Mutating a nanobody against an archaeal DUF1922 protein

The starting design is a nanobody (VHH) of 121 residues that has no well-defined position on its target, a DUF1922 domain-containing protein from a Candidatus Bathyarchaeota archaeon. All structures and outcomes here come from computation, and none has been measured.

Target sequence: MSFMVIQCIKCGKLFLCMKKQKTKRCPYCNALIHVYKARKIGEAETAREAKEIILKSKEAFFKRKQI

Starting nanobody: QVQLVESGGGSVQAGGSLRLSCAASGYTDNILYMAWFRQAPGKGDERVAVIVPIDGSTNYADSVKGRFTISQDNAKNTVYLQMNSLKPEDTALYYCASESIEDLGTTYNNWGQGTQVTVSS

Predicted starting complex, target first:
């Protein structure tokens, strides 16, 4: 199963969805997110990879804010 | 399969505090998100707090910000909701939910039975 990490346009938090998914409600703020419009942070093929991407993506996102 | 069991509900006077617990069992390694929801009489469900177990990040509904704190004990697979400065409007059935990676098509796909919180004036 293919996964994608996307950014919620409303609250800015990163969350996981299925790559085939057209929409998902943000787990944090419940905003309806259209996946094709969302910023895509990374992809994974396994649950372990997806969890790692969320953790690493938060670190990379934090570092970019320090420019 | 994940099973969720809530505890810690009860009755308290306005201004009081309660701490809810949600114990998770089963295939807990696949849990991505844990949340507390509440349902007051005559109202729909409200998501009051969420935590991401892997990194500890949290988010709160505006109605509870500054009063409620979600936290976790990963060694016990347990999530807590510390509720301070309780108001009669906080009276509700509080229930725990989780979202596992096996079914990301449904936001929150495991639910507990709930624990009643009653706040009297």
């Amino acid at each position: 199963m293919s996964f994608m990490v996307i950014q919620c346009i409303k609250c800015g938090k990163l969350f996981l969805c299925m790559k085939k998914q057209k929409t998902k409600r943000c787990p944090y703020c419940n905003a309806l997110i259209h996946v094709y419009k969302a910023r895509k942070i990374g992809e994974a093929e396994t649950a372990r990879e997806a969890k790692e991407i969320i953790l690493k993506s938060k670190e990379a996102f934090f570092k970019r804010k320090q420019i | 399969q994940v099973q969720l069991v809530e505890s810690g509900g009860g009755s308290v006077q306005a201004g009081g505090s309660l701490r809810l617990s949600c114990a998770a069992s089963g295939y807990t390694d696949n849990i991505l998100y844990m949340a507390w929801f509440r349902q007051a009489p005559g109202k729909g469900d409200e998501r009051v707090a969420v935590i991401v177990p892997i990194d500890g990040s949290t988010n709160y509904a505006d109605s509870v910000k500054g009063r409620f704190t979600i936290s976790q004990d990963n060694a016990k697979n347990t999530v807590y909701l510390q509720m301070n400065s309780l108001k009669p409007e906080d009276t509700a059935l509080y229930y725990c939910a989780s979202e596992s990676i096996e079914d990301l098509g449904t936001t929150y796909n495991n639910w507990g039975q709930g624990t009643q919180v009653t706040v009297s004036s």

Residues are numbered sequentially along each chain, without an antibody numbering scheme. Mutations always refer to the nanobody, and each step is compared with the working design, the best found up to that point.

The first step is V52I/G105S/T107D, in CDR2 and CDR3, where the original residues have no assignable contacts. In the model, association with the target seems to improve, and this becomes the working design. I52 lies against target P27 and Y28, S105 grazes target M18 and Q21, and D107 forms a salt bridge with target K24 while resting on R25. Added nonpolar surface and a complementary charge plausibly help settle the nanobody.

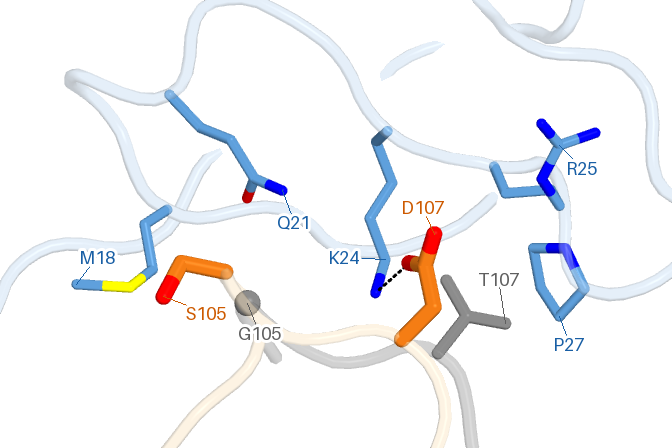
T107D and G105S near target M18, Q21, K24 and R25, with old side chains gray, new ones orange and target residues blue. In every panel, a dashed line is a polar contact in that particular model; the text goes by what most predictions agree on, which may be fewer bonds.

Next comes I54M/S57A/T106G. In CDR2, I54 sits against target helix residues K51, I54 and L55, and S57 against target Y28; T106 has no lasting contact. The computed result is weaker binding, so the working design stays. The variant has no reliable placement, and the contacts do not reveal why.

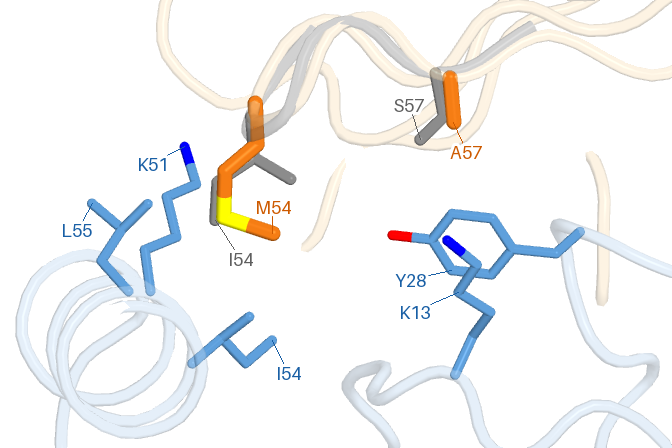
I54M and S57A with target Y28, K51, I54 and L55.

I52R/D55Q/S105T alters the contact of I52 with target P27 and Y28, the light touch of S105, and D55, which hydrogen-bonds to target Y28 and pairs with K58. The variant is predicted to lose much affinity and is set aside. No clear pose remains. Removing an acid and adding an arginine probably suits this lysine-rich surface poorly.

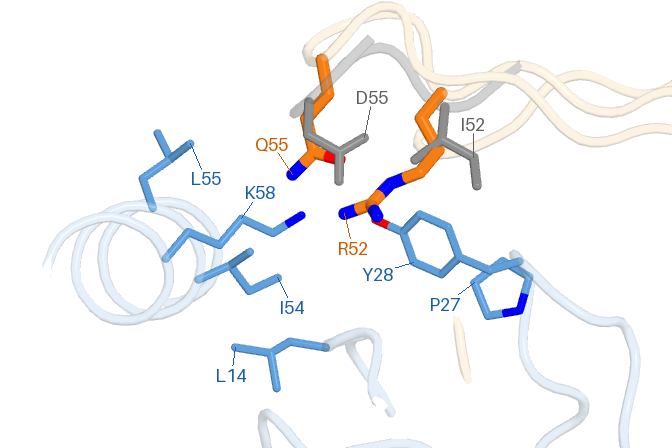
D55Q and I52R, overlaid on the earlier pose, with target P27, Y28 and K58.

In S57A/E99Q, the serine rests on target Y28 and the CDR3 glutamate forms a salt bridge with target K24. The variant is expected to surpass the working design, and both mutations are kept. A57 still meets Y28, Q99 only brushes K24, and nanobody T106 gains a backbone hydrogen bond to K24. The salt bridge appears dispensable, perhaps because exposed ion pairs gain little over contact with water.

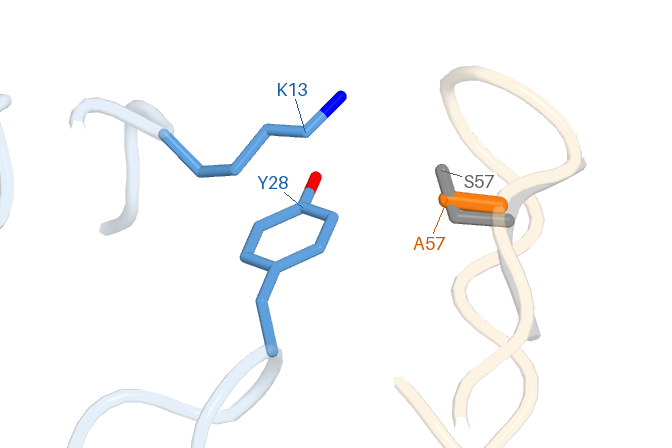
S57A with target K13 and Y28.

Q99E/T106S/D107T changes three CDR3 residues. Q99 grazes target K24, T106 makes its backbone bond there, and D107 now holds target R25 through a salt bridge and a hydrogen bond to its backbone. Modelled association deteriorates sharply, and the variant is dropped. It has no settled pose. Losing the aspartate is a plausible cause, though this step does not isolate it.

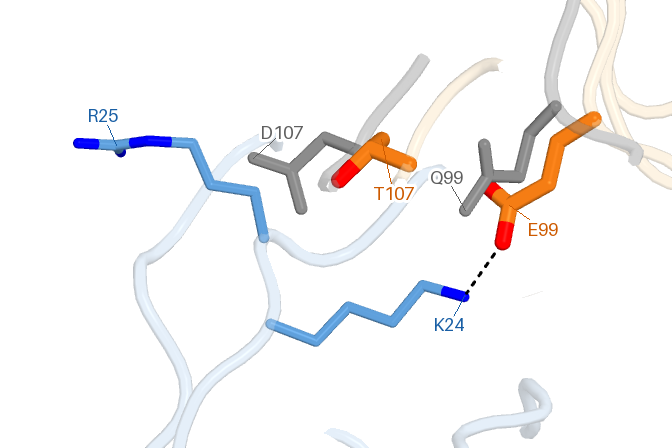
D107T and Q99E with target K24 and R25.

I54Q/D55L/L104F replaces I54 on the target helix, D55 at target Y28 and K58, and L104, which covers target F3, L16, C17 and M18 and makes backbone bonds to Q21 and K24. The computation gives much weaker binding, and nothing is kept. The pose becomes uncertain. The CDR2 mutations put a polar group on a nonpolar patch and a hydrocarbon beside a charge, and phenylalanine may also crowd its site.

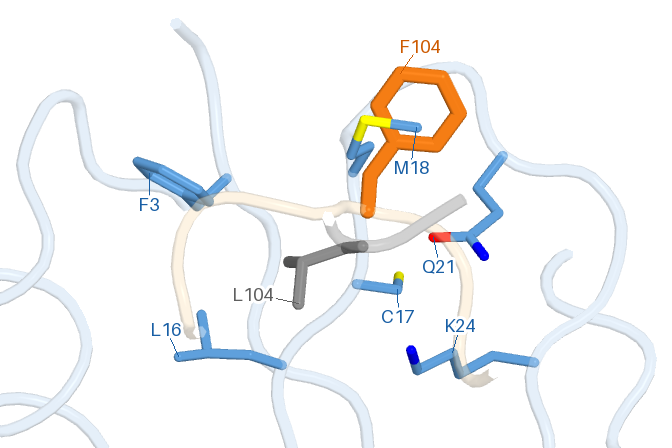
L104F, overlaid on the earlier pose, with target F3, L16, C17 and M18.

In Y33H/I54K/S105H, the CDR1 tyrosine lies on target P27, I54 on the helix, and S105 lightly against target M18 and Q21. A large loss of affinity is predicted, so the working design stands. No dependable pose emerges. A lysine beside target K51 may be repelled, and histidine offers proline a smaller ring to stack against.

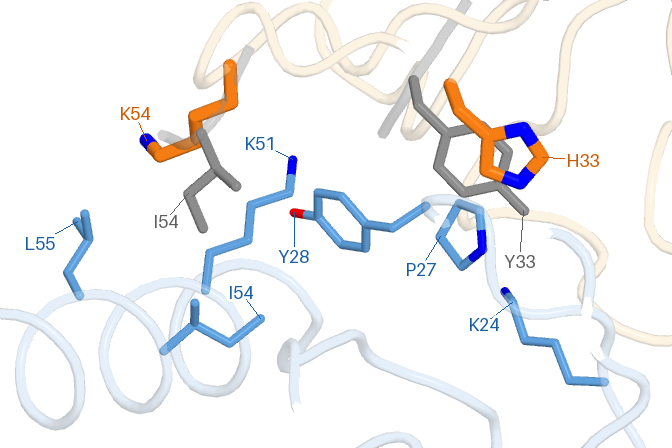
I54K and Y33H with target P27, K51, I54 and L55.

I54M/L104V/T106G revisits the helix contact of I54, the broad packing of L104 and the backbone bond from T106 to target K24. This variant is expected to bind better than the working design and replaces it. M54 keeps the helix contacts, V104 covers only target F3 and C17 while still bonding to K24, and G106 makes backbone bonds to target Q21 and K24. Nanobody N30 and Q99 gain hydrogen bonds to target R48 and K24, respectively, and nanobody I101 trades target F3 for K51. A smaller side chain and a flexible glycine may let CDR3 reseat. I54M and T106G both belonged to an earlier losing set, so a group's result need not apply to each member.

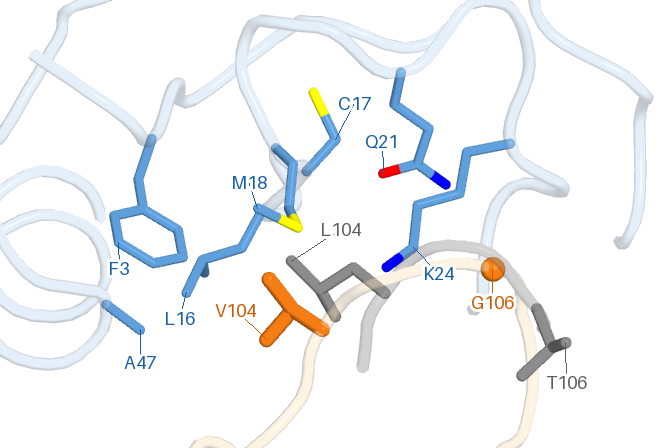
L104V and T106G with target F3, C17, Q21 and K24.

N30F/I52H/D55S alters the bond from nanobody N30 to target R48, the packing of I52 on target Y28, and the hold of D55 on target Y28 and K58. Predicted association worsens greatly, and the variant is discarded. Its placement is unresolved. Phenylalanine cannot replace the hydrogen bond, nor serine the salt bridge, and either loss could matter.

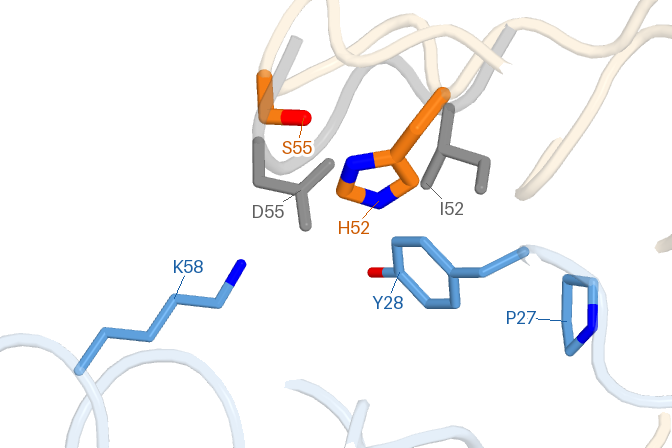
I52H and D55S, overlaid on the earlier pose, with target P27, Y28 and K58.

N30D/G106S/D107E changes the nanobody's partners for target R48, for Q21 and K24, and for R25, in that order. Computed binding is much weaker, and the working design is unchanged. D30 gains a salt bridge with R48, E107 preserves the R25 contacts, and V104 adds target M18, but S106 scarcely reaches K24. The lost backbone bonds at position 106 may outweigh the new ion pair.

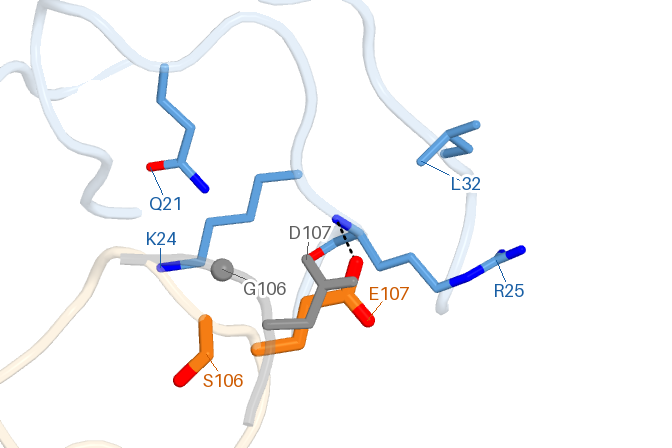
D107E and G106S with target Q21, K24 and R25.

N30D/Y33F/N59L affects the bond to target R48, the ring on target P27, and N59 in CDR2, which touches target Y28 and hydrogen-bonds to its backbone. The variant is predicted to lose much affinity and is not kept. It finds no stable placement. Leucine cannot supply the hydrogen bond of N59, a possible reason, though the loss of the tyrosine hydroxyl may contribute.

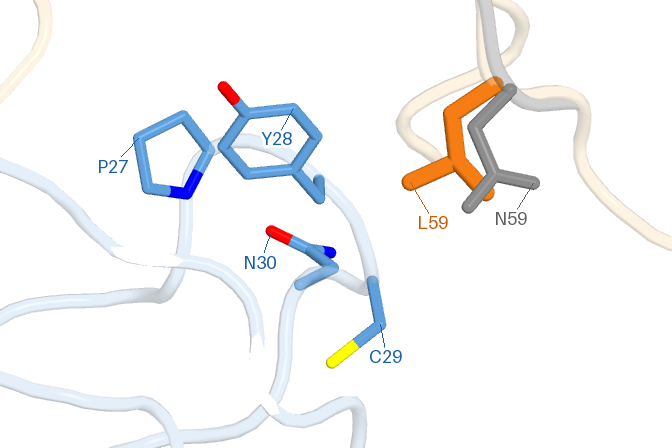
N59L, overlaid on the earlier pose, with target P27, Y28, C29 and N30.

Y33A/D55E removes the ring on target P27 and lengthens the acid that meets target Y28 and K58. The variant is expected to fall far short of the working design, which stays. The pose shifts. A33 hardly reaches P27, while E55 keeps the hydrogen bond and salt bridge but no longer packs on Y28. Nanobody E102 gains target F3 and D107 pairs with target R25, but nanobody N30 loses target R48, and V104 loses F3 and K24. The right charge seems insufficient without the right shape.

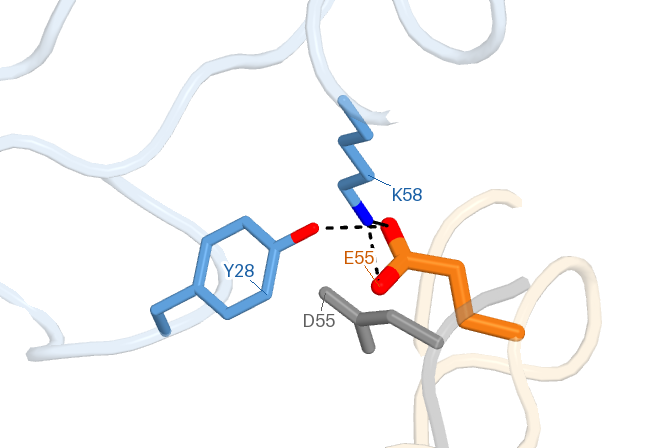
D55E with target Y28 and K58.

In M34I/P53F/I101L, the first two residues have no lasting target contact, while I101 in CDR3 lies against target A47, R48 and K51. Modelled association improves greatly, and all three mutations are carried forward. L101 meets the same residues, and I34 and F53 still make no steady contact. The contacts do not explain the gain; a closer fit or better support for the loops is possible.

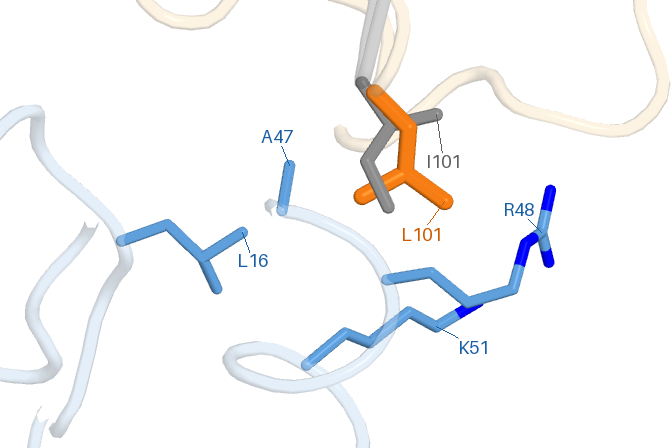
I101L with target L16, A47, R48 and K51.

M54I/Q99E/V104L restores three earlier residues, replacing M54 on the helix, Q99 at target K24, and V104 at target F3 and K24. The computation indicates much weaker binding, so the reversions are rejected. I54 keeps the helix contacts, E99 regains its salt bridge, and nanobody D107 touches K24, but L104 moves onto target M1 and M18. Nanobody L101 loses target R48 and K51, and G106 loses its bond to target Q21. CDR3 appears to be displaced, perhaps by the larger leucine.

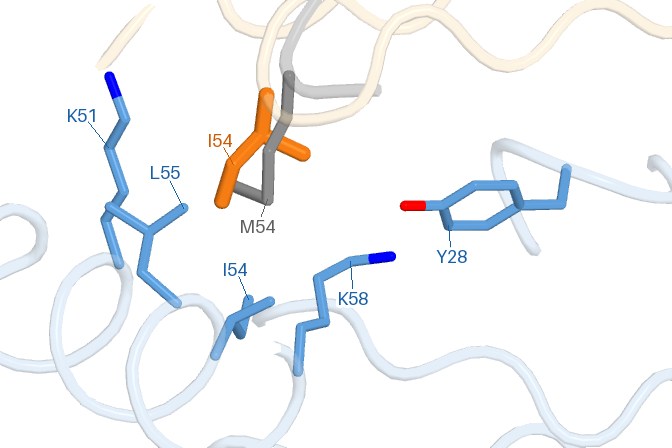
M54I with target K51, I54 and L55.

I52V/M54R/L101E changes three nonpolar contacts: I52 on target P27 and Y28, and M54 and L101 along the target helix. Predicted affinity falls steeply, and the variant is dropped. No pose can be trusted. Although the helix is basic, these sites probably rely on the hydrocarbon parts of its side chains, where either charge would be costly to bury.

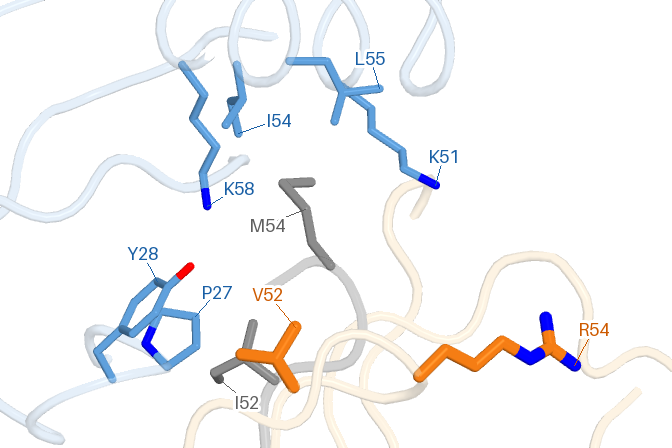
M54R and I52V, overlaid on the earlier pose, with target P27, Y28, K51, I54 and L55.

Y33F/D55Y alters the ring on target P27 and the aspartate at target Y28 and K58. The variant is expected to bind far less well than the working design and is set aside. Its position is again undefined. Tyrosine at 55 adds bulk and removes the salt bridge, a likely cause, though Y33F may share responsibility.

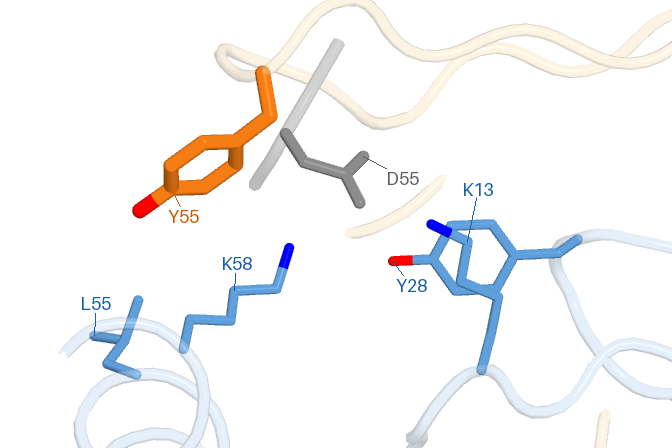
D55Y, overlaid on the earlier pose, with target Y28, L55 and K58.

The best design overall is the one reached with M34I/P53F/I101L. It has a confidently modelled interface and is predicted to bind far better than the start.

Final nanobody: QVQLVESGGGSVQAGGSLRLSCAASGYTDNILYIAWFRQAPGKGDERVAVIIFMDGATNYADSVKGRFTISQDNAKNTVYLQMNSLKPEDTALYYCASQSLEDVSGDYNNWGQGTQVTVSS

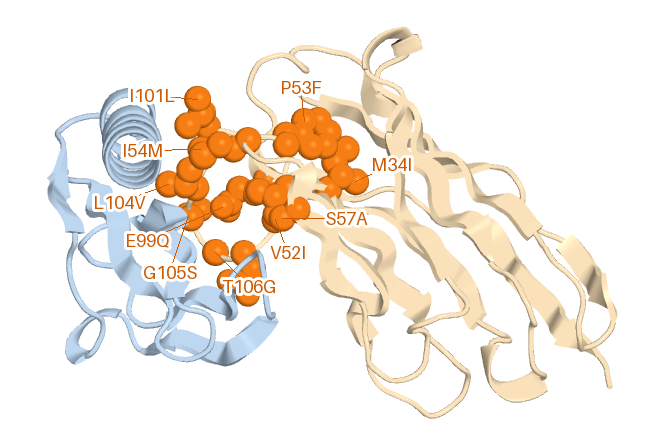
The final complex, with the target pale blue, the nanobody pale orange and side chains that differ from the start as orange spheres.

The predictions favor a binder that surrounds target P27 and Y28, using Y33, I52 and A57 for packing and N59 and framework R47 for hydrogen bonds to the target backbone. Beside them, they favor a short acid, D55, joining target Y28 and K58. The target helix suits nonpolar M54 and L101, with neutral N30 on the nanobody bonding to target R48. In CDR3, compact V104 covers target F3, the backbones of V104 and G106 bond to target K24 and Q21, neutral Q99 meets K24, and D107 holds target R25.

The predictions disfavor charged or polar side chains at binder positions 52 and 54, charge at 101, and replacement of Y33 or D55. They also caution against trading packing or backbone hydrogen bonds for extra salt bridges. Because every mutation came with others, these preferences remain inferences from combinations.